# Side-chain changes in a minibinder against a putative HNH homing endonuclease

Target, a putative HNH homing endonuclease or one domain of it: MSEVETFVKIEGFEKYEVSNLGKVRNIKSGRILKPWIVPNGYLMHQLCENNKKKNLFLHRIIATAFIDNPEEKPQVNHIDENKLNNDLNNLEWCTVKENNIHGTRMKRIAEKHFKKVIQLDLNDNVLNEFESMVQAEQETGVSRRNISSCCNGKRKSAGRFKWRKK

Starting binder: MKFKNKEEVFDEMRKRYSNDEAKKLLAIAFKKYGIDTNDEDQSDEWQKKMDKAFLLVAKRFKKKLKKEEKQ

In silico complex, binder last:
């Protein structure tokens, strides 16, 4: 019914985690950090680790942690154009060119909305179906990055399984 | 009111200012330092400009507090 909140470490910042609901926390204390709303409307965090300080947009933190980007697209877009809506289903990796094509935007929404992950054995028998790569990782222990690479054809297998998007 | 460091200034600012008020101060600072908020590369130069902007915001907030304390 309710979405289960899952925290993952933020790349490059070992002391912080981000959740699929968009919360950033300090791992040691469990404290949830409060973002700044910057003038263009984006939410932003300032993270510090070992004298390293970075100003990071929240939507990029979330997308980097939870949305595979095999084509290395440079931008993260808010699908409903509400910069405060950092729900995972509202974020997508994109290019400027892709944002200029009406059909492309609606196609990306449909693909994300229906994107489930199928786990297969090496003989192509279906073993399980997951609602998300995060769920698949949690239940199997296989890295989301590797699962996504299988789904995108960059790997043949991950964790001794084959993986396909539904 | 005295502050030991910038973090204390920001903590006090968060207690007193709404997000909209903080956003207005940031807008002034972003304009002054030419910050491109659509720059998703977040380069080292962009990071330096952003740090300067937050320093200016802290300075302006402290100036406003001093004015309010004299009333």
């Amino acid at each position: 019914m309710s979405e289960v909140e899952t925290f993952v470490k933020i790349e490059g910042f070992e002391k912080y985690e981000v959740s699929n609901l968009g919360k950033v926390r300090n791992i040691k204390s469990g404290r949830i950090l409060k973002p700044w709303i910057v003038p263009n409307g984006y939410l932003m965090h300032q993270l510090c680790e070992n004298n390293k300080k970075k100003n990071l947009f929240l939507h990029r933190i979330i997308a980097t942690a939870f949305i595979d980007n095999p084509e290395e697209k440079p931008q993260v877009n808010h699908i409903d154009e509400n910069k405060l809506n950092n729900d995972l289903n509202n974020l997508e990796w994109c290019t400027v060119k892709e944002n200029n094509i009406h059909g492309t935007r609606m196609k990306r929404i449909a693909e994300k909305h229906f994107k489930k992950v199928i786990q297969l054995d090496l003989n192509d028998n279906v073993l399980n179906e997951f609602e998300s790569m995060v769920q698949a990782e949690q239940e199997t222990g296989v890295s989301r990055r590797n699962i996504s690479s299988c789904c995108n054809g960059k790997r043949k297998s991950a964790g001794r399984f084959k993986w396909r998007k539904k | 009111m005295k502050f030991k460091n910038k973090e204390e200034v920001f903590d006090e600012m968060r207690k007193r200012y709404s997000n909209d008020e903080a956003k207005k101060l940031l807008a002034i600072a972003f304009k002054k330092y030419g910050i491109d908020t659509n720059d998703e590369d977040q380069s080292d130069e962009w990071q330096k400009k952003m740090d300067k902007a937050f320093l200016l915001v802290a300075k302006r907030f402290k100036k406003k507090l001093k004015k309010e304390e004299k009333q």

The binder has 71 residues and meets the target with three helices and a loop. The site comprises the target's strand residues Trp36, Ile37, Val38, Met44 and Lys53 to Phe57, together with loop residues such as Lys34, Pro39 and Asn40. All structures and binding outcomes here are computed predictions, not measurements. Each variant is built from the reference, the best design so far, and compared with it.

## R14K/Q47E

The binder's Arg14 lies against target Lys34 and Trp36 and hydrogen-bonds to the Lys34 backbone. Its Gln47 touches target Lys54 and hydrogen-bonds to both backbone and side chain of Asn55. The predicted binding outcome for R14K/Q47E is a large loss. No reliable pose emerges, although glutamate's inability to donate hydrogen bonds may contribute.

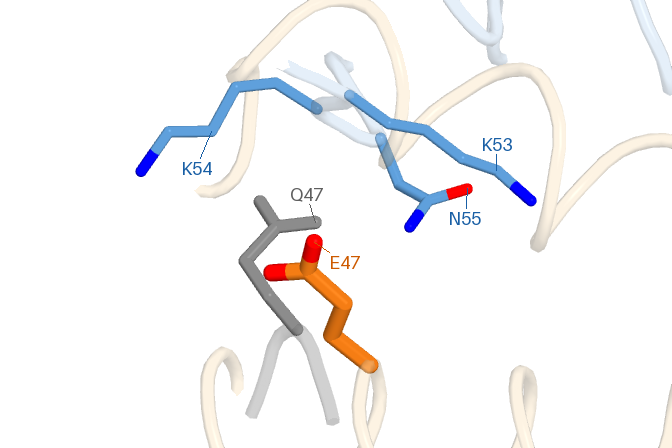
Q47E superimposed on the reference pose near target Lys53, Lys54 and Asn55, with the old side chain gray, the new one orange and target residues blue. Throughout, dashed lines are the polar contacts of just the one model drawn; only those that persist from model to model count as bonds in the text.

## N19F/K23L

In binder helix 2, Asn19 touches target Ile37, and Lys23 rests on Val38 and Pro39. N19F/K23L is predicted to render the binder far less potent. The variant cannot be placed with confidence, so contacts do not explain why added hydrophobicity fares poorly here.

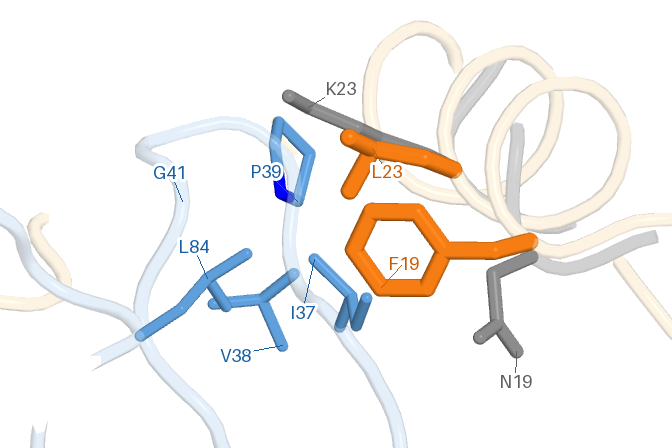
N19F/K23L superimposed on the reference pose near target Ile37, Val38 and Pro39.

## Q47E/F54Y

Both changes fall in binder helix 3, where Gln47 bonds to target Asn55 and Phe54 contacts Trp36 and Met44. With Q47E/F54Y, the binder is expected to bind less tightly. The pose is again uncertain. Recurrence casts suspicion on Q47E, but a new hydroxyl in a nonpolar patch could also be costly.

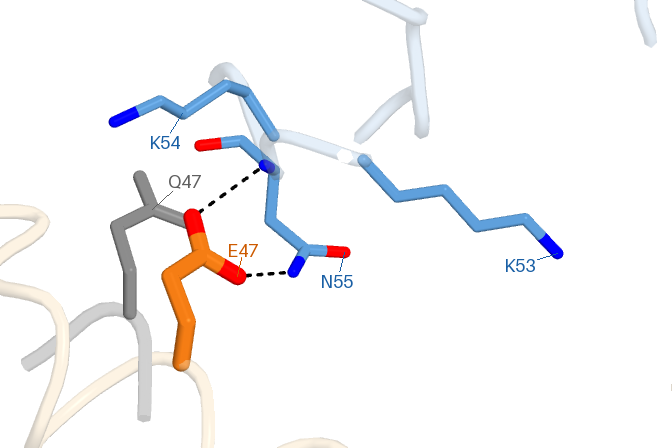
Q47E beside target Lys53, Lys54 and Asn55.

## R14T/W46Y

This variant shortens the binder's Arg14, which reaches target Lys34 and Trp36, and shrinks the ring of its Trp46, which covers Asn55 and Phe57. Toward the target, it is the weaker binder in prediction. It has no dependable pose, and either smaller side chain might leave surface uncovered.

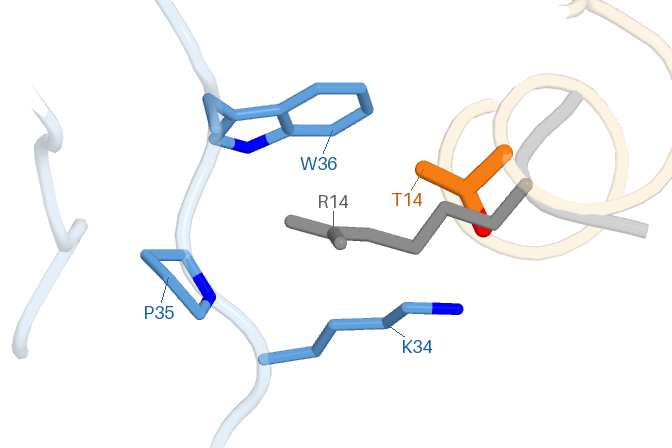
R14T superimposed on the reference pose near target Lys34, Pro35 and Trp36.

## A22F/A27M

Two alanines of binder helix 2 are enlarged: Ala22 on target Trp36 and Ala27 on Pro39. Variant and reference are predicted to bind about the same. The new residues keep those partners, while binder Lys23 gains target Ile37 and binder Phe30 loses Val38. The bulk seems tolerated without extending the interface.

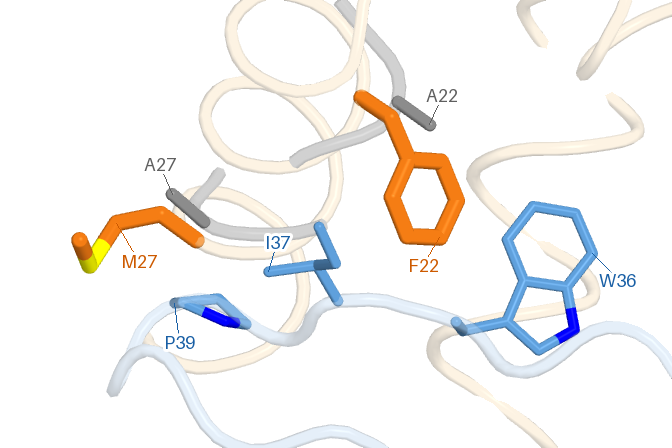
A22F/A27M beside target Trp36, Ile37 and Pro39.

## E40Q/Q47Y

Glu40, in the binder's loop, forms a salt bridge with target Arg60 and touches Gln75, while binder Gln47 bonds to Asn55. If we introduce E40Q/Q47Y, the model shows much looser binding. No trustworthy pose results. Losing the charge or the compact amide could be responsible, though every variant replacing Gln47 has now fallen short.

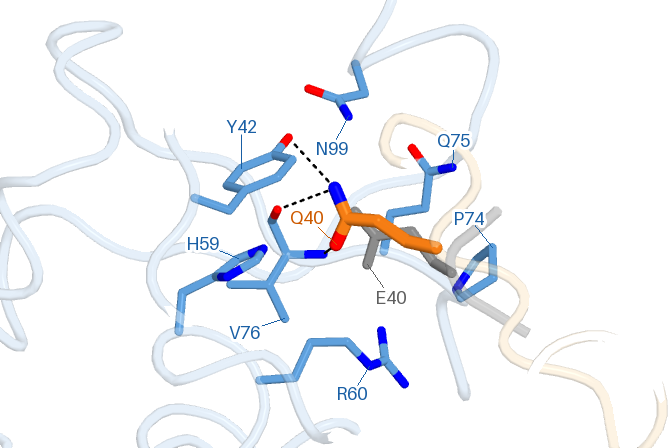
E40Q among target residues including Arg60, Pro74 and Gln75.

## R14H/K24E

The binder's Arg14 engages target Lys34 and Trp36, whereas its Lys24 has no lasting target contact. The computed binding outcome for R14H/K24E is a gain, and this variant becomes the reference. His14 retains both partners and the backbone hydrogen bond, and binder Trp46 picks up target Met44. Both changes reduce positive charge, which may suit this lysine-rich site, but their contributions cannot be separated.

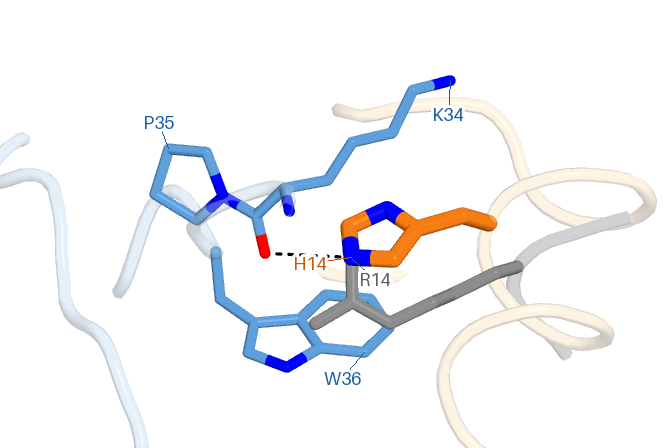
R14H beside target Lys34, Pro35 and Trp36.

## A22K/K63E

Binder Ala22 sits on target Trp36, and binder Lys63, in helix 3, makes no regular contact. A22K/K63E is predicted to make the binder more potent, and both changes are carried forward. Lys22 stays on Trp36, which binder Leu26 now also touches, while Glu63 remains off the target. Lysine's long chain may suit the indole ring, but phenylalanine brought no evident benefit here, so the distant charge reversal may matter as much.

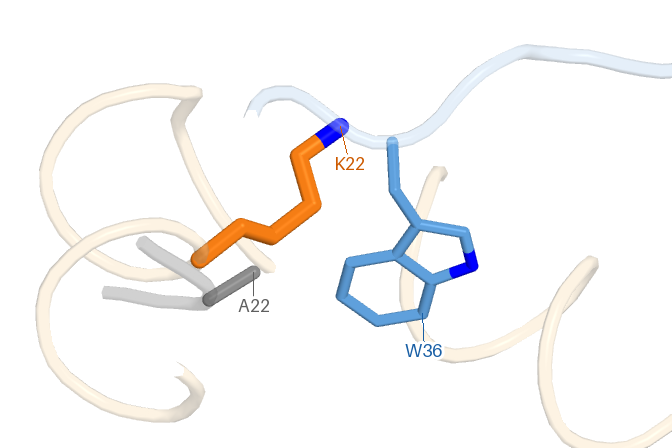
A22K beside target Trp36.

## F10L/K23W

In the reference, binder Phe10 contacts target Trp36, and binder Lys23 contacts Ile37 and Pro39. With F10L/K23W, the binder is expected to bind less tightly. Leu10 keeps Trp36, and Trp23 adds hydrogen bonds to the Val38 and Pro39 backbone. Binder Glu7 gains a salt bridge to target Lys53, but binder Asp11 loses one to Arg31, and Leu26 and Trp46 lose target Val38 and Met44, respectively. The new bonds apparently do not repay the losses.

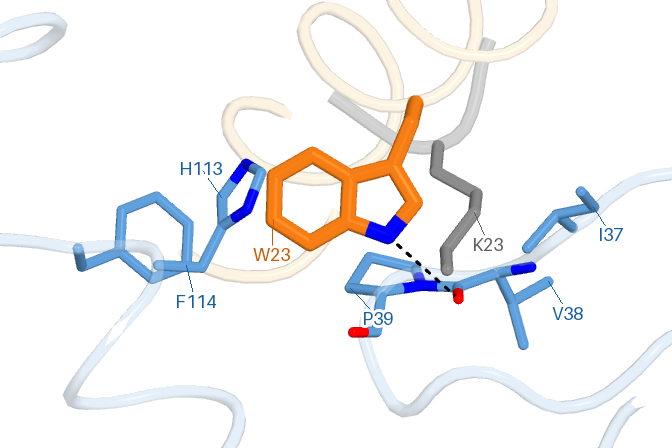
K23W near target Ile37, Val38 and Pro39, with the earlier binder superimposed on the new pose.

## L26W/F54I

Binder Leu26 spans target Trp36, Val38 and Pro39, and binder Phe54 spans Trp36, Met44 and Gln46. The L26W/F54I variant is predicted to be much the weaker binder. Trp26 keeps its partners, but Ile54 retains only Trp36. Binder Met13, His14 and Lys22 all leave that tryptophan, despite new contacts to target Lys34 and Pro74. Redistributing bulk probably disrupts the fit around the ring.

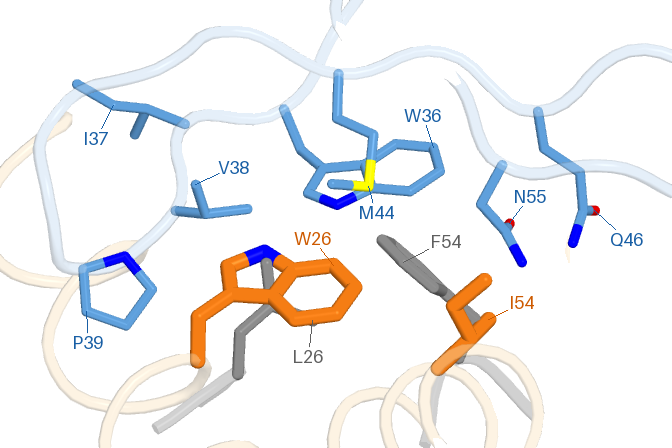
L26W/F54I among target residues including Trp36, Val38, Pro39, Met44 and Gln46.

## F10L/K23E

Binder Phe10, on target Trp36, again becomes leucine, while binder Lys23, on Ile37 and Pro39, reverses charge. Against the reference, the variant is predicted to bind more weakly. Leu10 still touches Trp36, but Glu23 loses Pro39. The two F10L variants suggest a preference for an aromatic ring at position 10, although both also alter position 23.

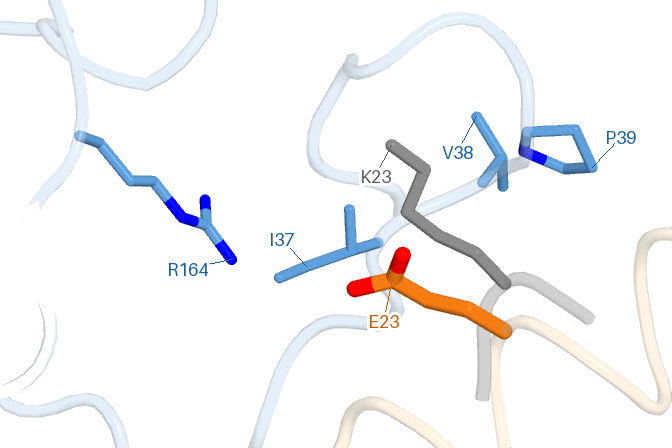
K23E near target Ile37, Val38 and Pro39.

## D51E/F54E

Binder Asp51 hydrogen-bonds to target Asn55, one turn from Phe54 on the patch of Trp36, Met44 and Gln46. If we introduce D51E/F54E, the prediction is much looser binding. Glu51 has no stable contact, and Glu54 keeps only Gln46, through a hydrogen bond. Binder Gln42 and Val57 gain target Asn55 and Trp36, respectively, but this seems poor compensation for replacing a well-packed ring with a charge.

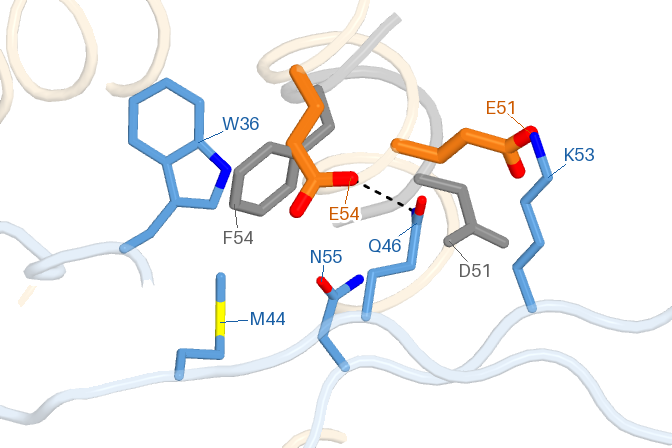
D51E/F54E near target Trp36, Met44, Gln46, Lys53 and Asn55.

## K22V/M50L

Binder Lys22 lies on target Trp36, and binder Met50 on Met44 and Asn55. The modelled binding outcome for K22V/M50L is a loss. Both replacements keep their partners, yet binder His14 loses target Trp36, Gln42 loses Phe57, and Phe54 trades Gln46 for Asn55, while Asp51 gains a bond to Gln46. The branched side chains may shift the surrounding packing.

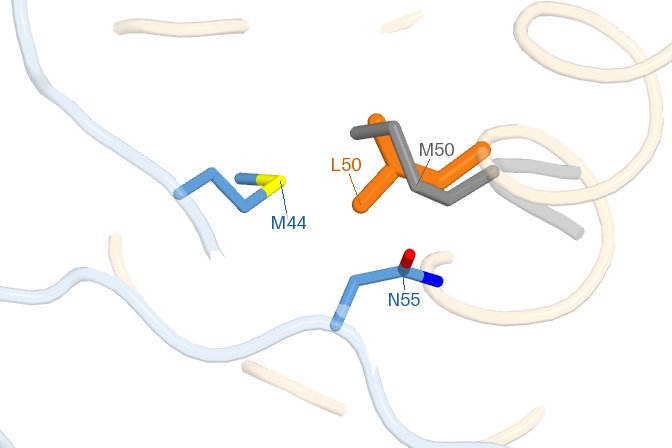
M50L beside target Met44 and Asn55.

## N19S/L26M

In binder helix 2, Asn19 meets target Ile37, and Leu26 covers Trp36, Val38 and Pro39. N19S/L26M is predicted to leave the binder far less potent. Ser19 only grazes Ile37, Met26 misses Val38, and binder Trp46 loses target Met44. Thinner coverage of this nonpolar strand is a plausible cause.

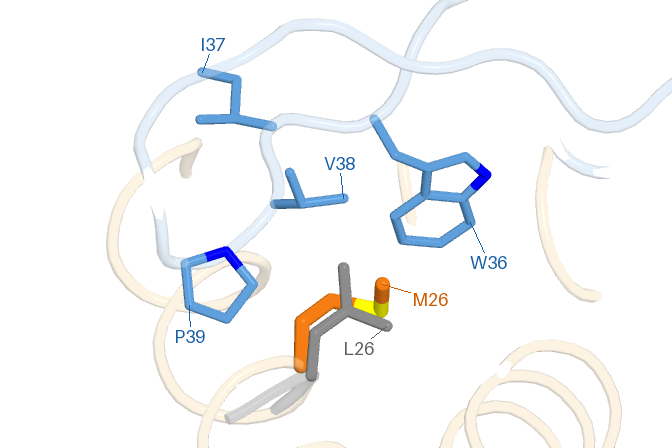
L26M beside target Trp36, Ile37, Val38 and Pro39.

## K6E/T37L

Binder Lys6, in helix 1, has no persistent contact, while Thr37, in the loop, touches target Asn40 and bonds to it through its own backbone. With K6E/T37L, the binder is expected to bind more tightly, making this the new reference. Glu6 forms a salt bridge with target Lys53. Leu37 gives up the hydrogen bond but covers Val38, Pro39 and Asn40. Either the charge pairing or the wider nonpolar contact could outweigh binder Trp46's loss of target Met44.

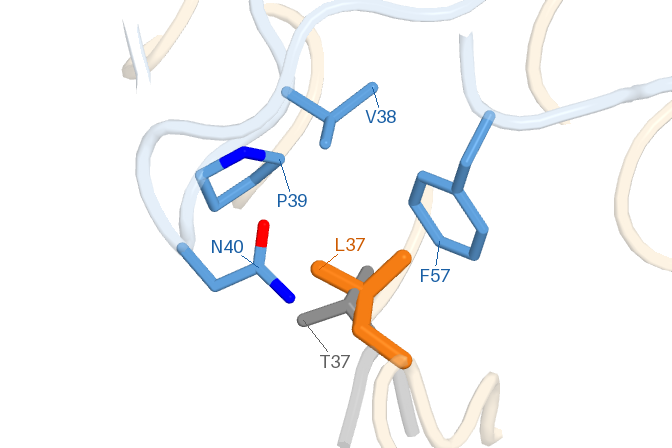
T37L near target Val38, Pro39, Asn40 and Phe57.

## K23M/L25Y

Binder Lys23 rests on target Ile37 and Pro39, while binder Leu25 has no consistent contact. The K23M/L25Y variant is predicted to be neither appreciably stronger nor weaker. Met23 adds Val38, Tyr25 stays off the target, and binder Ala27 loses Pro39. A long, unbranched chain may matter more than charge at position 23.

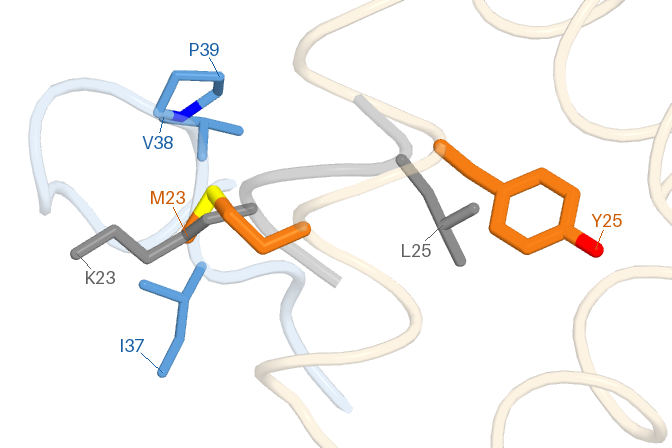
K23M/L25Y near target Ile37, Val38 and Pro39.

## F10Y/M50H

Binder Phe10 contacts target Trp36, and binder Met50 contacts Met44 and Asn55. Variant and reference are computed to bind about equally. Both new residues keep these partners. Binder Trp46 gains target Met44 and Asn55, Lys23 exchanges Ile37 for Val38, and Leu37 loses Val38. The result fits an aromatic preference at position 10 and some latitude at 50.

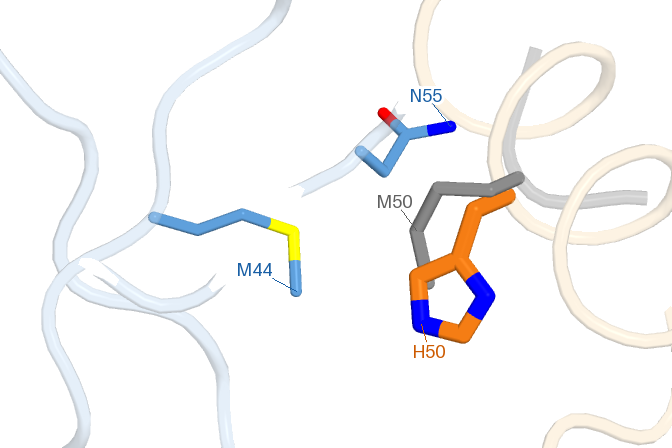
M50H beside target Met44 and Asn55.

## The final design and what the target favors

The best design carries K6E/R14H/A22K/K24E/T37L/K63E and is predicted to bind far better than the starting binder, with a confidently modelled interface.

Final binder: MKFKNEEEVFDEMHKRYSNDEKKELLAIAFKKYGIDLNDEDQSDEWQKKMDKAFLLVAKRFKEKLKKEEKQ

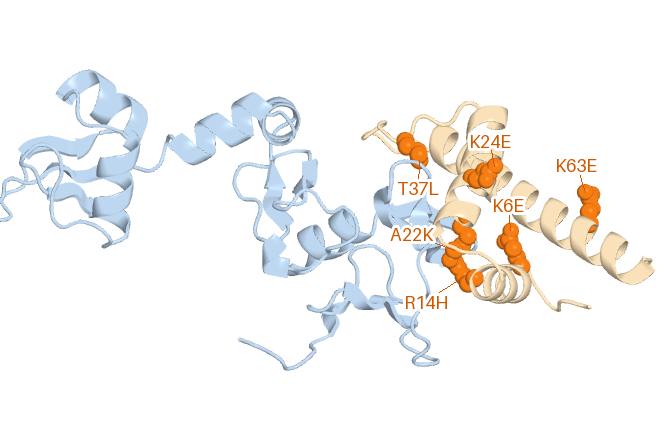
The final complex, with the target pale blue, the binder pale orange and side chains that differ from the start as orange spheres.

Because changes came in pairs, single-position preferences remain inferences. The predictions favor enclosing target Trp36 with an aromatic residue at binder position 10, histidine at 14, lysine at 22, leucine at 26 and phenylalanine at 54. The target's stretch from Ile37 to Pro39 appears to suit Asn19, an unbranched lysine or methionine at 23, Phe30 and Leu37. Target Asn55 is served by hydrogen bonds from binder Gln47 and Asp51, with methionine or histidine at 50 and Trp46 on nearby target Phe57.

At the rim, the predictions favor acidic binder residues, with Glu6 facing target Lys53 and Glu7 and Asp11 facing Arg31. Every improved variant includes a lysine-to-glutamate change, even where it makes no contact. Acid is not welcome everywhere, however: variants with glutamate at 23, 47, 51 or 54 all fare worse. The predictions also argue against replacing Asn19, Leu26, Gln47 or Phe54, putting leucine at 10, or adding hydrogen bonds at the expense of existing packing.